A glutamine on a loop, just ahead of two closely spaced cysteines, is the landmark of this site on a DUF1858 domain-containing protein. The binder is an antibody Fv, modelled over that loop and the neighbouring helices. Every structure and binding verdict here is computed, and none has been tested by experiment.

Target: MSEKVTKDMTISEVLKKNPKTAEVFMKHGMQCLGCPSAAGETVEQAAMVHGADADKLLEELNKVFENEE

Starting Fv: VH: QVQLVQSGAEVKKPGASVKVSCKASGYGFDASAFHWVRQAPGQGLEWMGRILPKYDLPKYAPRLQDRVTMTRDTSTSTVYMELSSLRSEDTAVYYCARLLDDEYVTEGVWGQGTTVTVSS VL: DVVMTQSPLSLPVTLGQPASISCKSSQSLLYNYGNNFLNWFQQRPGQSPRRLIYKASNRDSGVPDRFSGSGSGTDFTLKISRVEAEDVGVYYCMQNLALILTFGQGTRLEIK

The predicted pose of the binder on its target:
């Protein structure tokens, strides 16, 4: 069973798949989701830059896809 | 540099709607959220909601969610807040703001405020 | 909602003396790597609010160094080392850890 979001996906790719993931990123301290510096970062890289727990971030991102509207 | 310029004062009757605009100048319209905060005369600040303009994605304060709508127009770099079914307690100054404290950029910019008066 | 409680609500101060404002949150605002999602705003009479402090202790650009923020978790303090006439106004704390932002009630600083 494949995951919908992986650590190697960029923030832009995740947001393009489901814009509601923006609220998860913001909750983890990533407020400038449209900044050039942030747009090309992977989920793992973004977690390191913003001091977030990468495993927890990934778990919450995938929960958004499980509850798709 | 970033500036937020809001539309002018409005006088409304109870039951009407008001739509306040906030035009951003400078760069980064799509980069981060715009927040709306209001302040009734002599009272404190009340957060109403925010919009992420890149994704057209609003989030509203629960007390107002049935009456507030936030939208944006990317071509004019403008966000809007519309409040319906106005009551006298909606009389306030309405502010738009960008309140960013991200690792890459910090920004604490407020519009000049828009006075909305609801009276019969 | 995260409840933000300020004290005192009214703060008369003599010019040149220090002032201290307390803000307490109903939930911890501390997140990974020591960041506290707590902001301080100043609103002078007749003006828009202005951010003074972000992430509990960082002064915003152009804010005089007589303003300092401290605290962590649920208890935060804004200090003014020497109050000046231009400091008259209302001060608000605000948390931005939750998606629904909330402000304290405000502290009115006046020169006595």
């Amino acid at each position: 069973m494949s995951e919908k979001v992986t650590k190697d996906m960029t923030i832009s790719e995740v947001l393009k798949k489901n814009p509601k993931t923006a609220e998860v990123f913001m909750k983890h301290g990533m407020q400038c989701l449209g900044c050039p510096s942030a747009a090309g970062e992977t989920v793992e890289q973004a977690a390191m830059v913003h001091g977030a727990d990468a495993d927890k971030l990934l778990e919450e991102l995938n929960k958004v896809f499980e509850n798709e509207e | 540099q970033v500036q937020l310029v809001q539309s002018g004062a409005e006088v409304k009757k109870p039951g009407a709607s008001v739509k306040v605009s906030c035009k951003a100048s400078g760069y980064g319209f799509d980069a981060s959220a715009f927040h709306w905060v209001r302040q009734a005369p002599g009272q404190g600040l009340e957060w109403m909601g925010r919009i992420l303009p890149k994704y057209d994605l609003p989030k509203y304060a629960p007390r107002l969610q049935d009456r507030v709508t936030m939208t944006r127009d990317t071509s004019t770099s403008t966000v809007y807040m519309e409040l319906s079914s106005l009551r006298s307690e909606d009389t306030a100054v309405y502010y738009c703001a960008r309140l960013l404290d991200d690792e890459y950029v910090t920004e604490g910019v407020w519009g000049q405020g828009t006075t909305v008066t609801v009276s019969s | 909602d995260v409840v933000m409680t300020q004290s005192p609500l009214s703060l008369p101060v003599t010019l040149g003396q220090p002032a201290s404002i307390s803000c307490k949150s109903s939930q911890s605002l501390l997140y990974n790597y020591g960041n506290n999602f707590l902001n301080w705003f100043q609103q002078r009479p007749g003006q828009s609010p202005r951010r003074l402090i972000y992430k509990a202790s960082n002064r915003d650009s152009g804010v005089p160094d007589r303003f300092s923020g401290s605290g962590s978790g649920t208890d935060f303090t804004l200090k003014i080392s020497r109050v000046e006439a231009e400091d008259v106004g209302v001060y608000y704390c605000m948390q931005n850890l939750a998606l629904i932002l909330t402000f304290g009630q405000g502290t009115r600083l006046e020169i006595k």

Numbering is sequential along each chain. Binder residues are marked VH or VL, and all others belong to the target. Each candidate is built on the best design so far, the baseline, which is initially the starting Fv.

## Candidate 1: VH 100 and 104, VL 32

VH leucine 100 goes to histidine, VH tyrosine 104 to threonine and VL asparagine 32 to serine. The leucine touches Gln31 and the asparagine Gly51, while the tyrosine lies against Ser37, Ala38, Val49 and His50 and hydrogen-bonds to Glu41. According to the structural model, these mutations sharply decrease binding. No reliable pose emerges, and the blame cannot be divided.

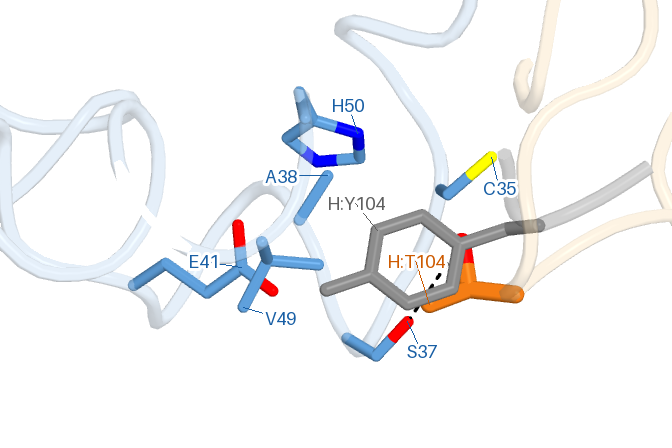
VH tyrosine 104 (gray) to threonine (orange), with target residues including Ser37, Glu41, Val49 and His50 in blue. Throughout, dashed lines are the polar contacts of just the one model drawn; the text follows the consensus of the predictions, so the two can differ.

## Candidate 2: VH 100, VL 33 and 99

VH leucine 100 goes to tyrosine, VL tyrosine 33 to glutamate and VL leucine 99 to histidine. The originals touch Gln31, Gly51 and Glu23, respectively. Set against the baseline, this variant's predicted binding is far inferior. It cannot be placed with confidence, so contacts offer no explanation.

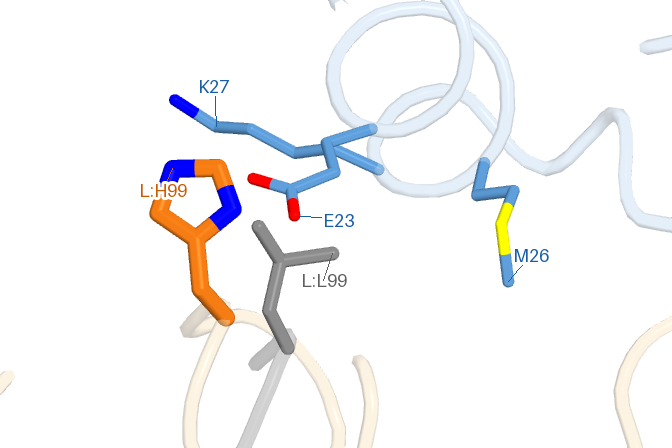
VL leucine 99 to histidine, beside target Glu23, Met26 and Lys27.

## Candidate 3: VL 31

VL tyrosine 31 to leucine replaces a side chain that hydrogen-bonds to His28 and touches Ala52. This binder is predicted to match the baseline. Leucine still reaches His28, suggesting that the hydrogen bond contributes little.

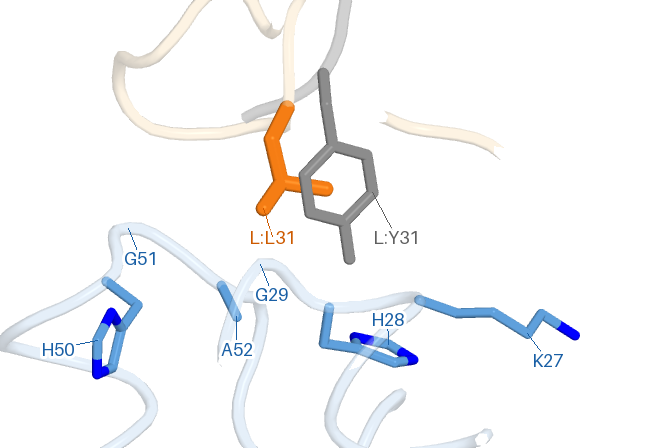
VL tyrosine 31 to leucine, near target His28 and Ala52.

## Candidate 4: VH 55

VH tyrosine 55 to tryptophan enlarges a ring resting on Leu15 and Pro19. In the model, binding is essentially unaffected. The indole also reaches Leu33, but brings no clear gain by itself.

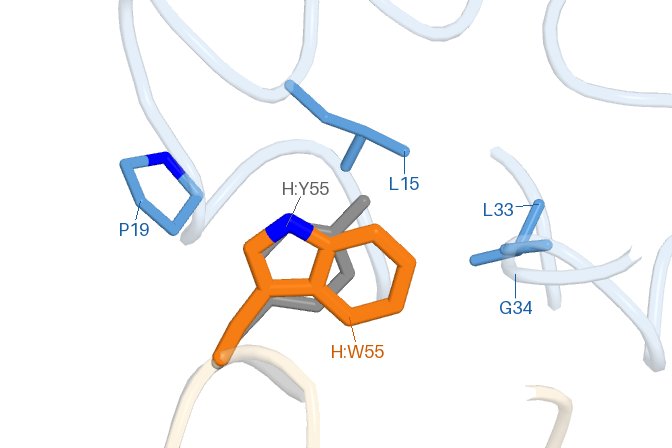
VH tyrosine 55 to tryptophan, with target Leu15, Pro19 and Leu33.

## Candidate 5: VH 55 again

VH tyrosine 55 to lysine puts a charge where the ring meets Leu15 and Pro19. Compared with the baseline, computed binding is far weaker. No dependable pose results; presumably this nonpolar patch suits either aromatic ring better than a flexible, charged chain.

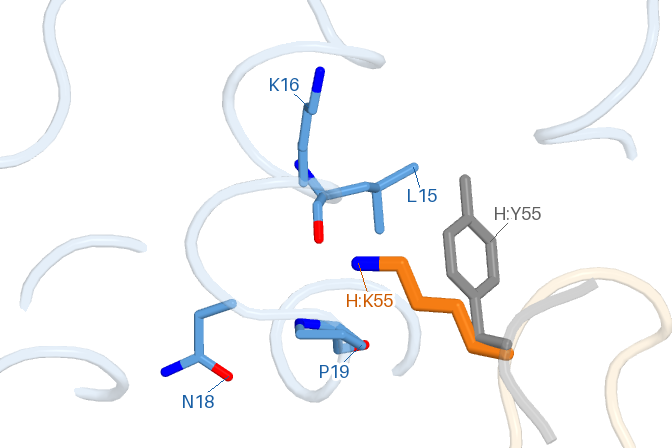
VH tyrosine 55 to lysine, overlaid on the baseline pose near target Leu15 and Pro19.

## Candidate 6: VL 99

VL leucine 99 to asparagine makes the side chain against Glu23 polar. The variant is expected to bind about as well as the baseline. Asparagine holds no consistent contact, so the leucine's packing appears dispensable.

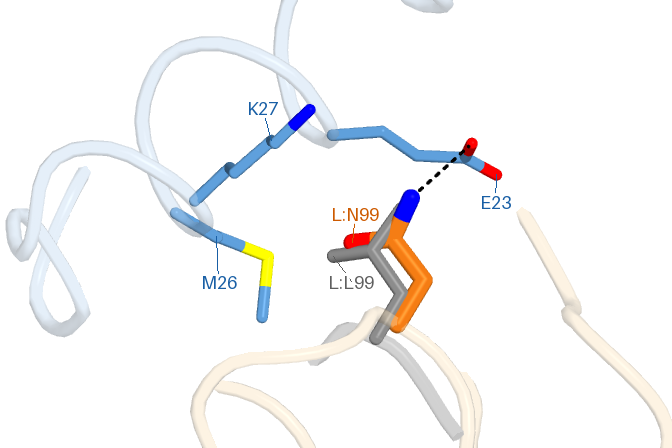
VL leucine 99 to asparagine, with target Glu23, Met26 and Lys27.

## Candidate 7: VH 55, VL 31 and 33

This combines VH tyrosine 55 to tryptophan, VL tyrosine 31 to leucine and VL tyrosine 33 to asparagine. The first ring touches Leu15 and Pro19, the second His28 and Ala52, and the third Gly51. According to the model, binding increases, and all three mutations enter the baseline.

Tryptophan adds Leu33, leucine keeps His28, and asparagine hydrogen-bonds to the His50 backbone while still touching Gly51. The first two are neutral singly and the third is untested alone, so the credit belongs to the set.

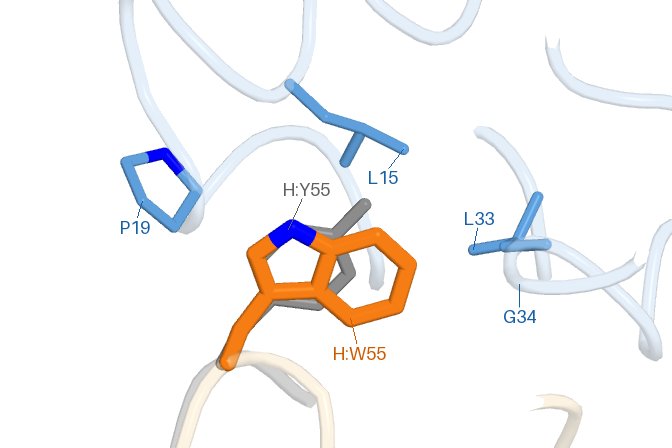
VH tyrosine 55 to tryptophan in the triple mutant, with target Leu15, Pro19 and Leu33.

## Candidate 8: VL 99 again

VL leucine 99, now touching Glu23 and Lys27, goes to aspartate. Predicted binding is indistinguishable from the new baseline's. Aspartate meets Met26 and sits near the like-charged Glu23, which loses its salt bridge to VH Arg50. New VL contacts with Gln31 may compensate.

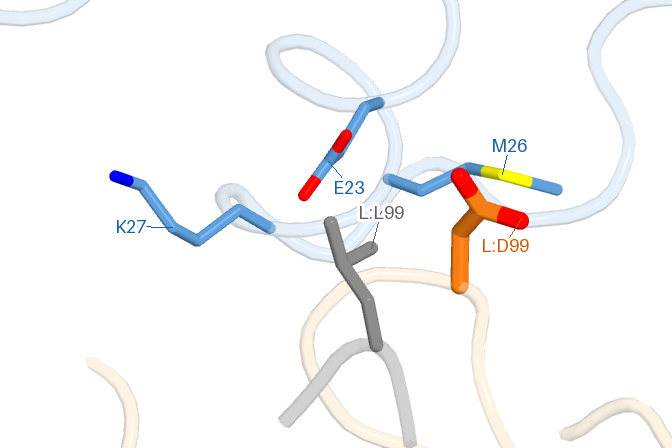
VL leucine 99 to aspartate, beside target Glu23 and Met26.

## Candidate 9: VH 104

VH tyrosine 104 to glutamate removes the ring that covers Ser37, Val49 and His50 and hydrogen-bonds to Glu41. This binder is predicted to underperform the baseline. Glutamate touches Cys35 and hydrogen-bonds to Ser37, but gives up the other partners. The broad aromatic face probably matters, and an acid is a poor neighbour for Glu41.

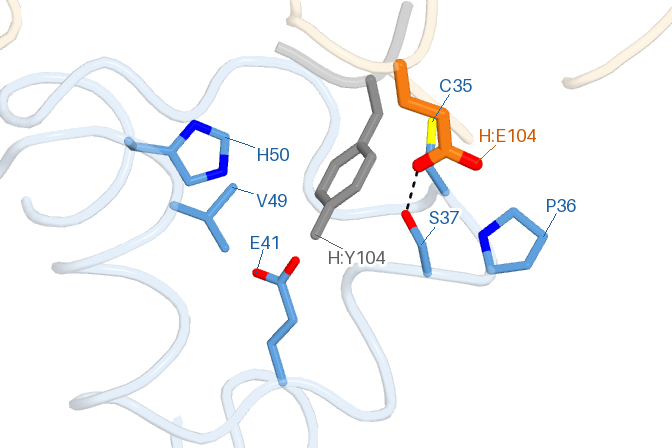
VH tyrosine 104 to glutamate, among target Cys35, Ser37, Glu41 and His50.

## Candidate 10: VH 101

VH aspartate 101, which hydrogen-bonds to Gln31 through both backbone and side chain, goes to threonine. Modelled binding is about unchanged. Only the backbone bond survives, so the carboxylate seems optional.

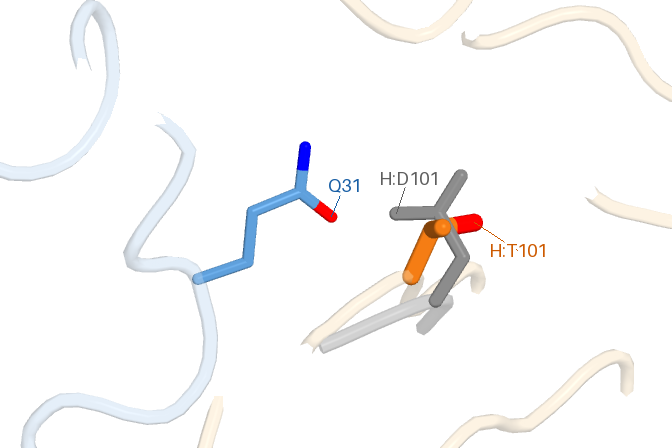
VH aspartate 101 to threonine, beside target Gln31.

## Candidate 11: VH 55, 100 and 104

In VH, tryptophan 55 returns to tyrosine, leucine 100 goes to histidine and tyrosine 104 to threonine. The outgoing residues cover the Leu15 patch, Gln31 and Cys32, and the surface around Glu41, respectively. Against the baseline, predicted binding is far inferior, with no trustworthy pose. The last two mutations also appear in candidate 1, which casts suspicion on them without separating them.

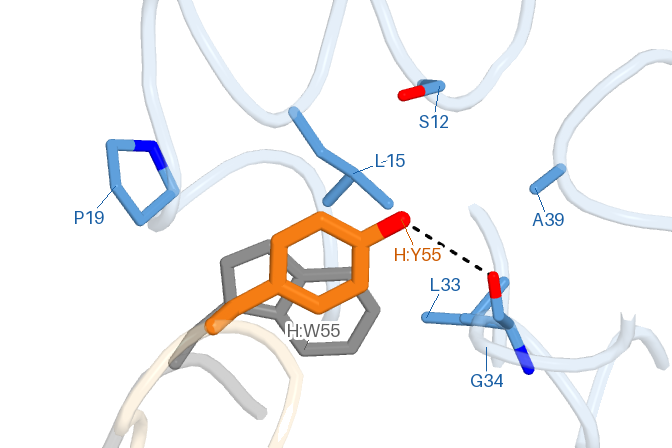
VH tryptophan 55 to tyrosine, with target Leu15, Pro19 and Leu33.

## Candidate 12: VL 33

VL asparagine 33, which touches Gly51 and bonds to the His50 backbone, goes to threonine. The variant matches the baseline in computed binding. Threonine makes no lasting contact, so that hydrogen bond alone is unlikely to explain candidate 7.

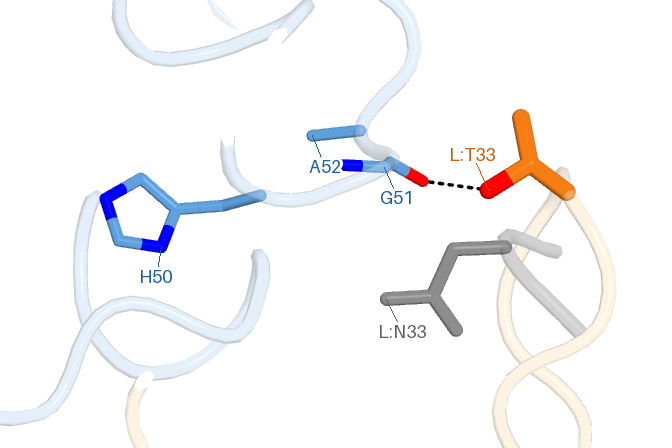
VL asparagine 33 to threonine, near target His50 and Gly51.

## Candidate 13: VH 52, 59 and 105

In VH, leucine 52 goes to histidine, lysine 59 to glutamate and valine 105 to isoleucine. The leucine rests on Met26, the lysine pairs with Glu23, and the valine grazes Cys32 and Cys35. The model shows a large decrease in binding and settles on no convincing pose. Repulsion from Glu23 and poorer packing on Met26 are plausible causes, though neither is isolated.

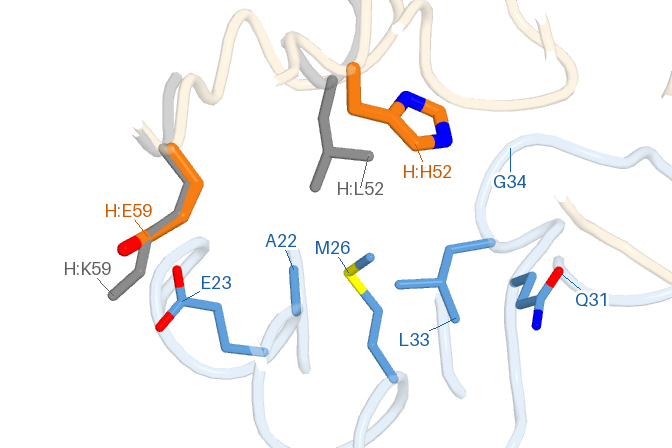
VH leucine 52 to histidine and lysine 59 to glutamate, overlaid on the baseline pose near target Glu23 and Met26.

## Candidate 14: VL 37

VL phenylalanine 37 to arginine replaces a ring lying on Gly29. Set against the baseline, predicted binding is superior, and the mutation is carried forward.

Arginine hydrogen-bonds to the Gly29 backbone. Elsewhere, VH Asp102 gains a hydrogen bond to His50 and VL Asn32 a backbone bond to Gly51, while VH Lys59 loses its salt bridge. Glycine leaves its backbone accessible, so a long hydrogen-bond donor probably suits it better than a phenyl ring.

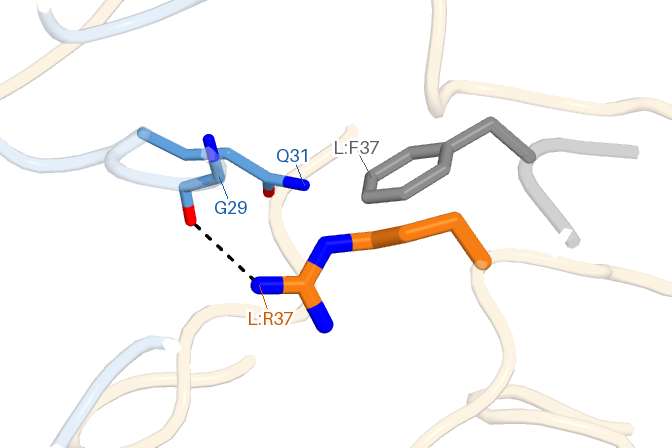
VL phenylalanine 37 to arginine, with target Gly29 and Gln31.

## Candidate 15: VH 32 and 102, VL 31

VH serine 32 goes to asparagine, VH aspartate 102 to proline and VL leucine 31 to asparagine. The serine touches Cys32, the aspartate meets Gln31 and bonds to His50, and the leucine brushes His50 and Gly51. This binder is predicted to fall far short of the baseline. VH Asn32 only skims Gln31 and Cys32, and the other two hold no stable contact. Proline cannot replace the His50 bond and may distort CDR-H3, but its share is unknown.

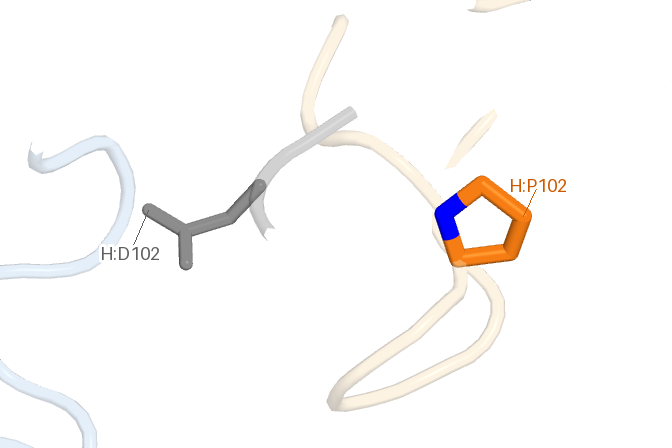
VH aspartate 102 to proline, with the baseline binder overlaid on the new pose and no target residue near enough to draw.

## Candidate 16: VH 103

VH glutamate 103 to serine shortens a side chain that lies along Val49 and hydrogen-bonds to His50. According to the model, binding decreases. Serine scarcely reaches either residue, so it is probably too short.

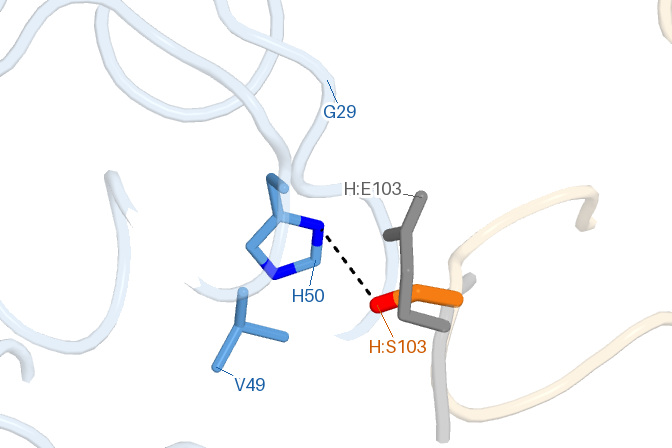
VH glutamate 103 to serine, near target Val49 and His50.

## The resulting design

Candidate 14 is the best overall, carrying VH Trp55, VL Leu31, VL Asn33 and VL Arg37. Its predicted binding is far better than the starting Fv's, with moderate confidence in the interface.

Sequence: VH: QVQLVQSGAEVKKPGASVKVSCKASGYGFDASAFHWVRQAPGQGLEWMGRILPKWDLPKYAPRLQDRVTMTRDTSTSTVYMELSSLRSEDTAVYYCARLLDDEYVTEGVWGQGTTVTVSS VL: DVVMTQSPLSLPVTLGQPASISCKSSQSLLLNNGNNRLNWFQQRPGQSPRRLIYKASNRDSGVPDRFSGSGSGTDFTLKISRVEAEDVGVYYCMQNLALILTFGQGTRLEIK

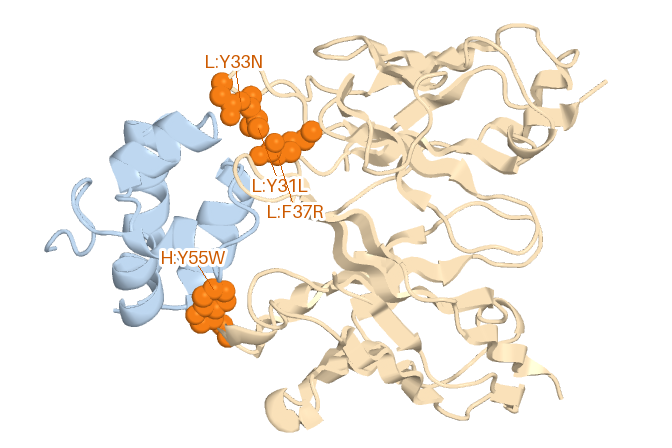
The whole final complex, with the target pale blue, the binder pale orange and side chains changed from the start as orange spheres.

## What this target wants

The modelled interface rests mainly on VH, with VH Ala31 bonding to the backbone of Leu33 and Gly34, and CDR-H3 gathered around Gln31. The predictions favor an aromatic ring at VH 55 over Leu15 and Pro19, tyrosine at VH 104 by Glu41, and glutamate's reach at VH 103 toward His50. In VL they favor arginine at 37, donating to the Gly29 backbone, and the smaller side chains at 31 and 33 in combination with VH Trp55.

VL 99 and VH 101 tolerate the polar replacements tried singly. The predictions disfavor lysine at VH 55, glutamate at VH 104 and serine at VH 103. They also suggest keeping VH Leu52, VH Lys59, VH Leu100 and VH Asp102, although that evidence comes only from combined mutations.